# A nanobody against excinuclease ABC subunit C

The target was bacterial excinuclease ABC subunit C, a nucleotide excision repair protein, and the sequence used may cover just one domain: MFYTYIIYSESTDSYYTGYTSVGVESRVAKHNKGGNRSTKSGIPWQVVYCKSLRSKTEAIKWENFIKDQKSRQFIEKLINSEENECDIAQQ

The starting binder was a nanobody of 117 residues: DVQLVESGGGVVQPGGSLRLSCVASGYTGIFYLMGWYRQAPGKEREKVAHILLSGSTSYADSAKGRFTISRDESKNTVYLQMNSLRPEDTAAYYCRADAVDSPDAYWGQGTLVTVSS

Computed backbone of the complex, before any changes:
């Protein structure tokens, strides 16, 4: 199973979009331990969006589409959408 | 102004098939998601299926194996092929489309599907 995810940093008030072929929790723990250069400055991160996709190619395409919009409003729309698979309370 | 127009609904016997179509007009961009929802009398509207711009599809459990969503190459028309129809599939079926730059989803007026003997 492959996932596209979005994480949020309260300290920087910013989002980061990624994909993973492993569990989203495991991937975000790596971000929070400083294992990714792009996200170090925003530690700690919390998961706000998950979407499962059936292939690595589809997860990367969805990740790239989200990034290409360069739109905070679009990210927040996705977080609040019914297609968000996060098991946390919907906001 | 954006319009979504559904067609293909009707009355069919159990075990029958219907193909729904939805044509979007009045939008100059691209919808990143199109899909089908349904609402039976006395029930809340529920997802049936959606398709992302990438071609990825998602189905409600009740639709898996019986329904197929697809989208034409223009990205303005979405279809729902409904096979092995059951009485519990009786509902108004609504087309949904989501655009990046719009805060709300667009909805069609609905097309009625009745499955009865």
């Amino acid at each position: 199973m492959f996932y596209t995810y979005i994480i949020y940093s309260e300290s920087t008030d910013s989002y980061y979009t990624g994909y993973t072929s492993v569990g989203v929790e495991s991937r975000v723990a790596k971000h929070n331990k400083g294992g990714n250069r792009s996200t170090k400055s925003g530690i700690p991160w919390q998961v706000v969006y998950c979407k499962s996709l059936r292939s690595k190619t589809e997860a990367i395409k969805w990740e790239n589409f989200i990034k290409d919009q360069k739109s905070r409003q679009f990210i927040e729309k996705l977080i609040n959408s019914e297609e968000n698979e996060c098991d946390i309370a919907q906001q | 102004d954006v319009q979504l127009v559904e067609s293909g609904g009707g009355v069919v016997q159990p075990g029958g098939s219907l193909r729904l179509s939805c044509v979007a007009s009045g939008y100059t961009g691209i919808f990143y998601l199109m899909g089908w929802y349904r609402q039976a009398p006395g029930k809340e509207r529920e997802k049936v299926a959606h398709i992302l711009l990438s071609g990825s599809t998602s189905y409600a459990d009740s639709a898996k194996g019986r329904f197929t969503i697809s989208r034409d190459e223009s990205k303005n028309t979405v279809y729902l092929q409904m096979n092995s129809l059951r009485p519990e599939d009786t509902a108004a079926y609504y087309c949904r489309a989501d655009a990046v730059d719009s805060p709300d989803a667009y909805w069609g007026q609905g097309t009625l599907v009745t499955v009865s003997s």

The site combined helical residues of the target (E58, K61, W62, F65, Q69, F74, K77 and L78) with strand residues K51, S52 and L53 and loop residues E82 and E83. It thus offered both aromatic surface and charges of either sign.

All structures and binding changes described here were computed, and none was measured. Numbering runs sequentially along each chain and follows no antibody scheme. Each variant was made from, and compared with, the baseline, meaning the best design up to that point. The first baseline was the starting nanobody, which could not be placed reliably on the target.

## 1. S56R

The CDR2 substitution S56R was predicted to impair binding. It replaced a small hydroxyl side chain with a long, positive one, but neither design had a trustworthy binding mode, so no contact could explain the loss.

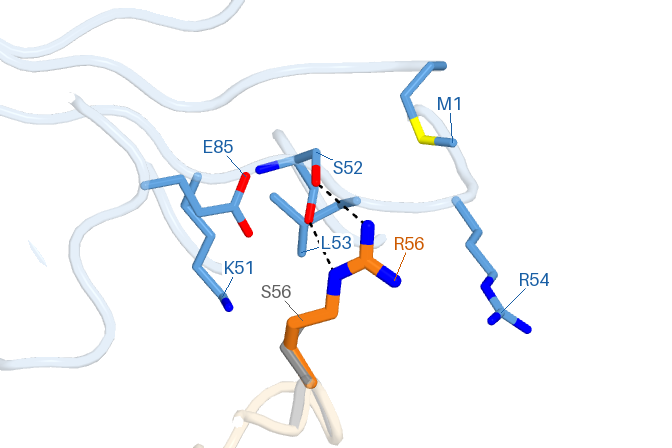
S56R near target K51, S52, L53, R54 and E85, with the old binder laid onto the new pose, the old side chain gray, the new one orange and target residues blue. In every panel, a dashed line is a polar contact in that particular model; the text counts only contacts that most of the models share.

## 2. L33F and S56R

Combining L33F in CDR1 with S56R gave a variant expected to be a weaker binder. Its placement remained uncertain. Since arginine had been unfavorable alone, the result said little about the larger, aromatic residue at 33.

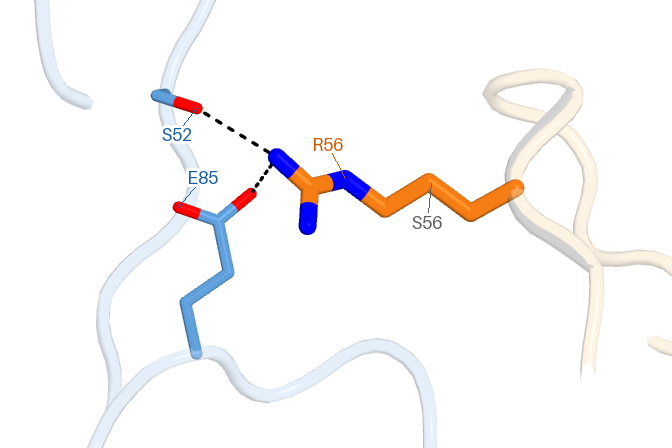
S56R near target S52 and E85, with the old binder laid onto the new pose.

## 3. S56Y and V100L

Together, S56Y and the CDR3 substitution V100L were computed to be unfavorable. Both added bulk without settling the nanobody on the target, and their effects could not be separated.

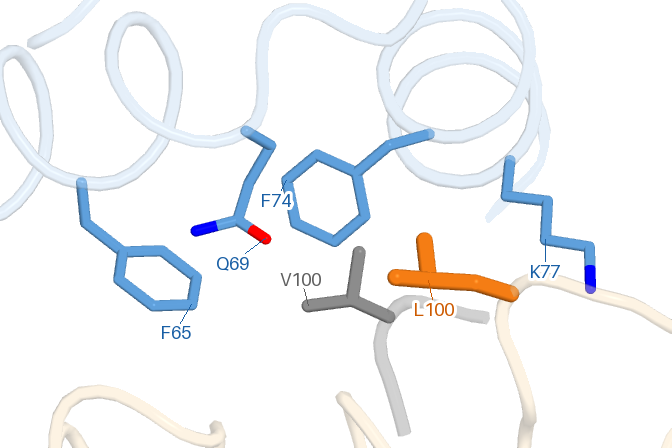
V100L with target F65, Q69, F74 and K77.

## 4. P103D

With P103D in CDR3, the nanobody was predicted to bind more weakly. Aspartate adds negative charge and relaxes the backbone restraint of proline, but without a dependable model of the complex, neither effect could be blamed.

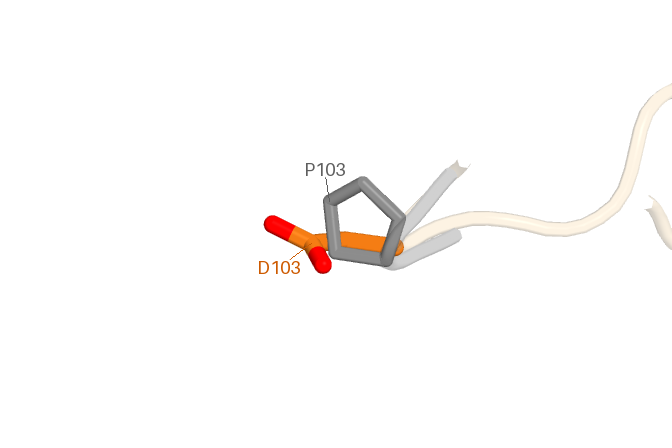
P103D, with no target residue close enough to be drawn.

## 5. V100T

V100T was predicted to destabilize the complex. Threonine keeps the branched shape of valine while swapping a methyl for a hydroxyl. This hinted at a preference for a nonpolar residue, although the interface was still undefined.

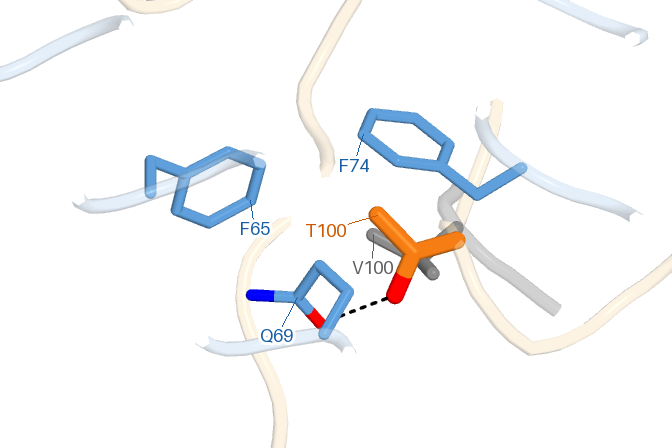
V100T with target F65, Q69 and F74.

## 6. S58N

S58N in CDR2 left predicted binding about the same. One small polar residue replaced another, the orientation stayed unresolved, and the substitution was not kept.

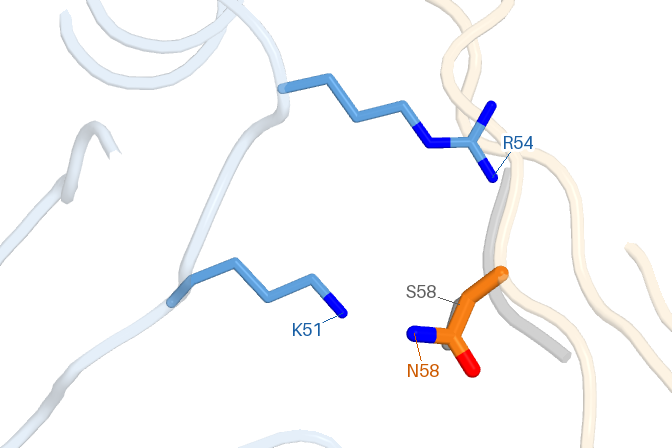
S58N with target K51 and R54.

## 7. S56T

The conservative S56T was computed to be roughly neutral. Its extra methyl group brought no reliable placement, and the starting sequence remained the baseline.

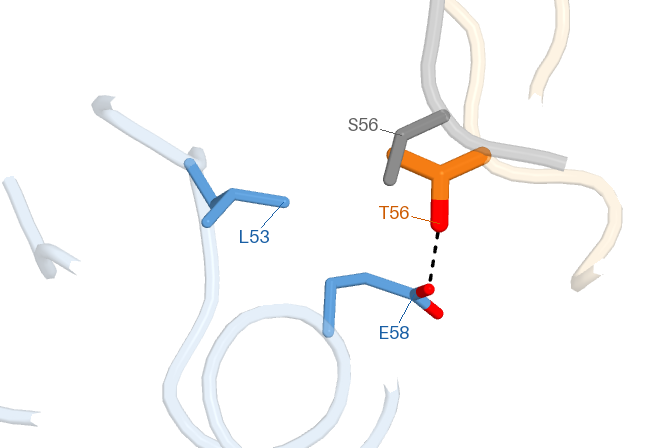
S56T with target L53 and E58.

## 8. Y32A

Y32A in CDR1 was expected to give a weaker binder. Alanine removed the entire phenolic ring, but there were no dependable contacts to show what the ring had contributed.

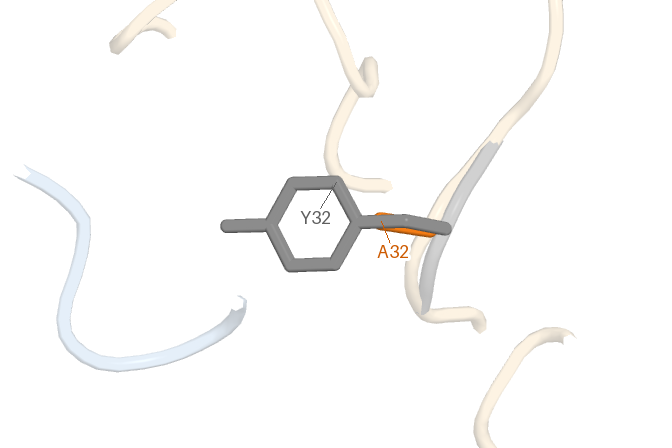
Y32A, with the old binder laid onto the new pose and no target residue close enough to be drawn.

## 9. Y32H

Y32H was predicted to impair binding. The complex again could not be modelled with confidence. That both alanine and a smaller, more polar ring fell short suggested that the size or hydrophobic surface of tyrosine mattered.

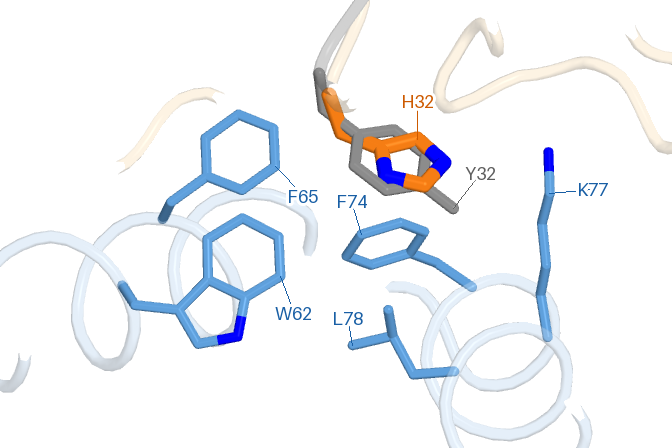
Y32H with target W62, F65, F74, K77 and L78.

## 10. S56D

With S56D, the nanobody was predicted to bind far more tightly, and this variant became the baseline. For the first time it took up a well-defined position, with D56 lying against target R54 and E58.

A carboxylate may have suited the nearby positive charge of R54, which would also fit the poor result with arginine and the neutral one with threonine. However, no salt bridge was seen from D56, and it sat close to the like charge of E58. The local contacts therefore explained the large gain only in part.

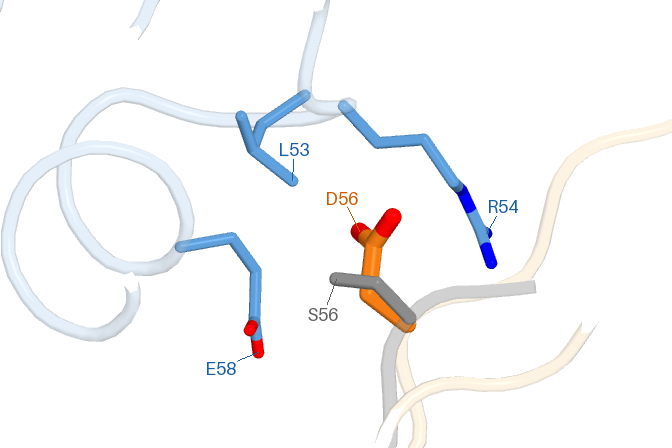
S56D with target L53, R54 and E58.

## 11. L52I

The CDR2 substitution L52I was computed to be unfavorable. Isoleucine touched target K51 and W62 just as leucine had, so the differences lay elsewhere. Binder Y32 traded target L78 for K77, binder L53 reached target F65, and binder S54 met target E58.

Meanwhile, the hydrogen bond from binder Y37 to target E83 and the salt bridge from binder R45 to target E82 disappeared. Branching nearer the backbone may have shifted the fit, but the contacts did not establish why this cost binding.

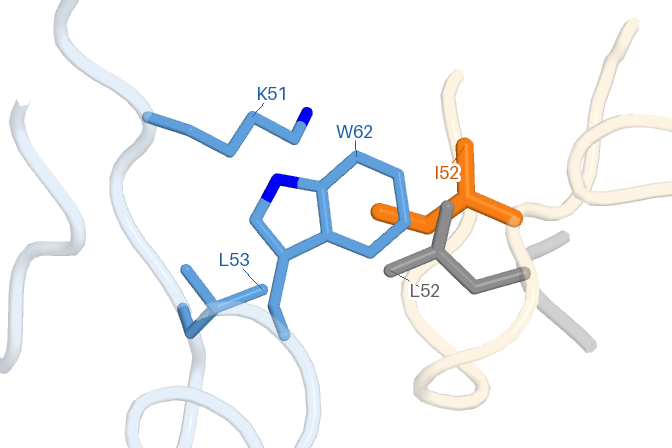
L52I with target K51, L53 and W62.

## 12. V100H

V100H was predicted to destabilize the complex severely. Valine had nestled against target F65, Q69 and F74, whereas with histidine the nanobody could no longer be placed reliably. This largely aromatic patch seemed to suit a compact, nonpolar side chain. That reading fitted the earlier loss with threonine, while leucine had been tried only alongside another substitution.

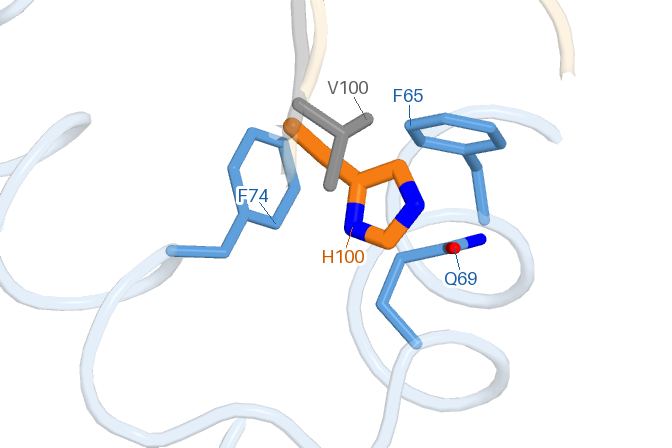
V100H with target F65, Q69 and F74.

## 13. L52G

L52G made little difference to predicted binding and was not carried forward. Glycine gave up the contacts with target K51 and W62. Binder Y37 and R45 lost their links to target E83 and E82, and binder H50 lost a hydrogen bond to target K51.

In exchange, binder L53 met target F65, and binder S54 moved against target E58 and hydrogen-bonded to its backbone. A more flexible loop may have let these neighbors compensate. Since isoleucine had shed the same Y37 and R45 links, losing them did not alone decide the outcome.

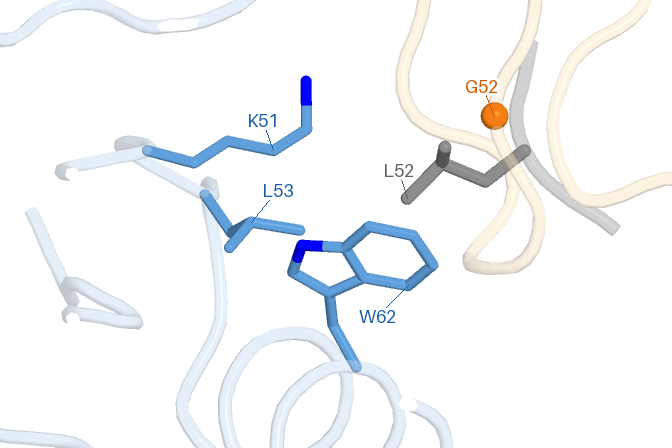
L52G with target K51, L53 and W62.

## 14. G55F

G55F in CDR2 was predicted to improve binding and joined S56D in the baseline. Glycine had made no consistent contact, whereas the phenyl ring rested against target E58 and K61, probably using the nonpolar stems of these charged side chains. Binder L53 also gained target W62 and F65, and binder Y32 gained target K77.

The added packing apparently outweighed the loss of polar links from binder Y37 and K47 to target E83, and from binder R45 to target E82.

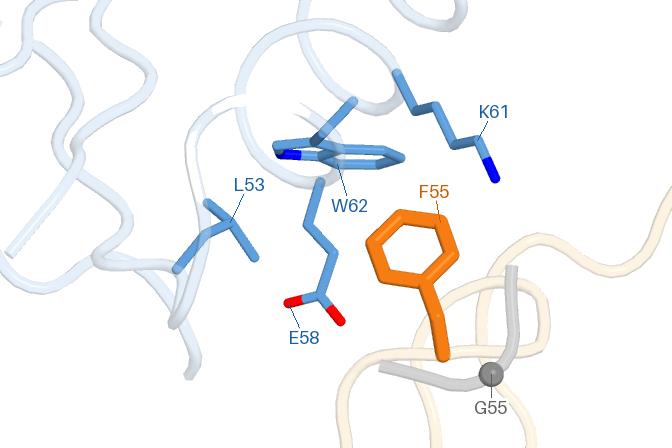
G55F with target L53, E58, K61 and W62.

## 15. H50R and L52I

The variant carrying H50R and L52I, both in CDR2, was expected to be a stronger binder, and both substitutions were kept. Histidine had simply touched target E83, whereas arginine also formed a salt bridge with it, despite lying near the like charge of target K51. Binder K47 recovered its own bridge to E83, while binder L33 lost contact there.

At position 52, leucine had by now touched only target W62, and isoleucine added K51. Charge pairing was an attractive explanation, especially as L52I alone had been unfavorable on an earlier baseline. However, H50R was never tested alone, so the gain belonged to the pair.

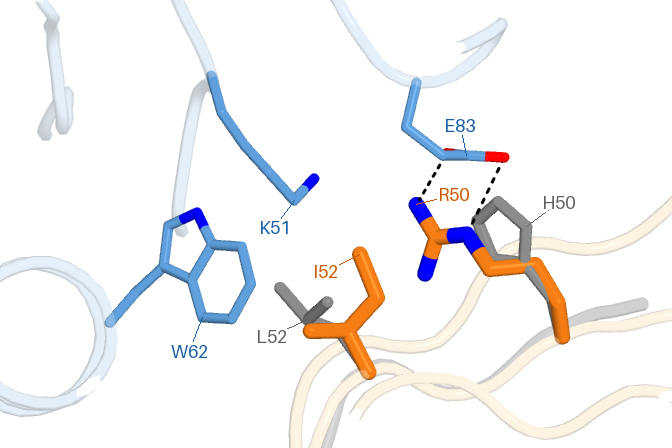
H50R and L52I with target K51, W62 and E83.

## 16. F55N

With F55N, the nanobody was predicted to bind more weakly. Phenylalanine had covered target L53, E58 and K61, while asparagine only grazed the last two. Binder I52 also lost target K51, and a new salt bridge from binder D98 to target K77 did not make up the difference. As with glycine, the likely shortfall was nonpolar surface.

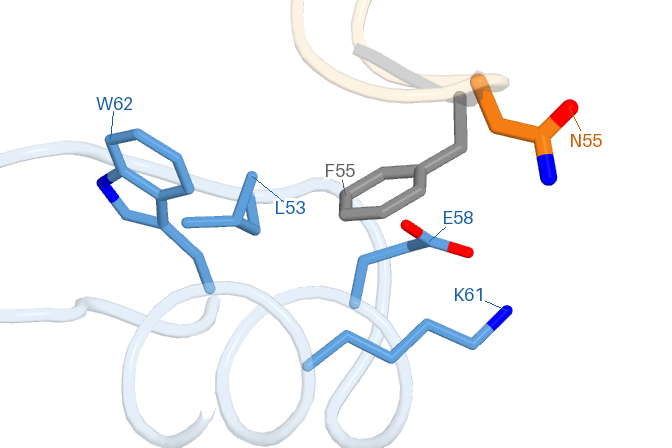
F55N with target L53, E58, K61 and W62.

## 17. L53Y and F55S

The binder substitutions L53Y and F55S were together computed to be strongly unfavorable. Tyrosine kept leucine's contacts with target W62 and F65. Serine exchanged the ring's packing for hydrogen bonds to target R54 and E58, including a backbone bond with R54.

Elsewhere, binder S54 hydrogen-bonded to target E58 and binder L33 regained target E83, but the bridge from binder K47 to E83 broke. Losing the ring was a plausible cause, given the asparagine result, though a poor fit of tyrosine could not be excluded.

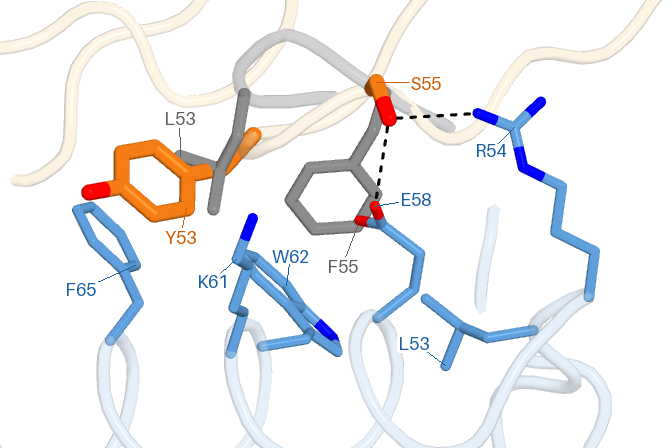
L53Y and F55S with target L53, R54, E58, K61, W62 and F65.

## 18. L53D and P103H

Pairing binder L53D with P103H was predicted to impair binding greatly. Leucine had lain against target W62 and F65, whereas aspartate held no lasting contact, as might be expected of a short, charged group facing aromatic rings. Position 103 only brushed target K77, whether proline or histidine. The contacts pointed to position 53, but an effect of removing proline on CDR3 remained possible.

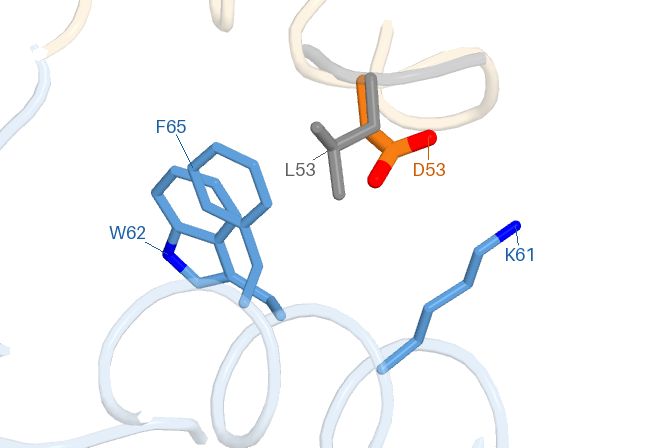
L53D with target K61, W62 and F65.

## What this target wants from a binder

The best design was variant 15, carrying H50R, L52I, G55F and S56D: DVQLVESGGGVVQPGGSLRLSCVASGYTGIFYLMGWYRQAPGKEREKVARIILSFDTSYADSAKGRFTISRDESKNTVYLQMNSLRPEDTAAYYCRADAVDSPDAYWGQGTLVTVSS

It had a confidently modelled interface and was predicted to bind far more tightly than the starting nanobody.

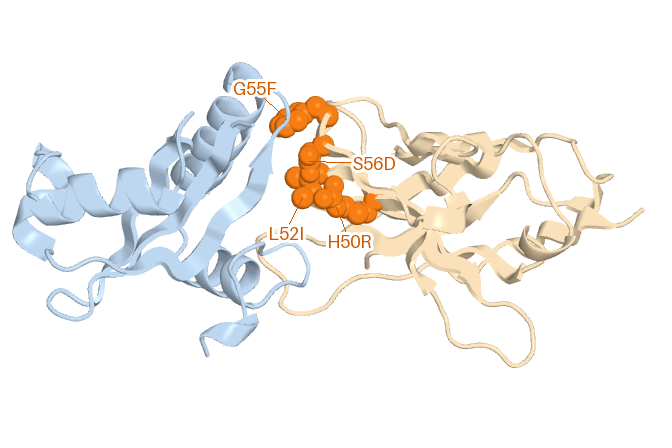
The whole final complex, with the target pale blue, the binder pale orange and side chains that differ from the start as orange spheres.

The predictions favored nonpolar coverage of the target's helical face. Binder Y32 spanned target W62, F65, F74, K77 and L78, binder L53 met W62 and F65, and binder V100 fitted against F65, Q69 and F74. Binder F55 extended this coverage over target L53, E58 and K61. These positions appeared to want a large aromatic at 32 and 55, a hydrophobic residue at 53 and a compact aliphatic one at 100. Binder I52 touched target K51 and W62, but its value depended on context.

Around that core, the models favored complementary charges. Binder K47 and R50 paired with target E83. Binder D56, first seen beside target R54 and E58, ended in a salt bridge with target K51. In CDR3, A99 and S102 made backbone hydrogen bonds with target K77.

The predictions argued against arginine at binder position 56, smaller residues at 32, polar residues at 100 and small polar ones at 55. Less certainly, they disfavored a charge at 53 and replacement of P103. Variants that gave up nonpolar packing at 55 were expected to bind more weakly even when they gained hydrogen bonds or a salt bridge.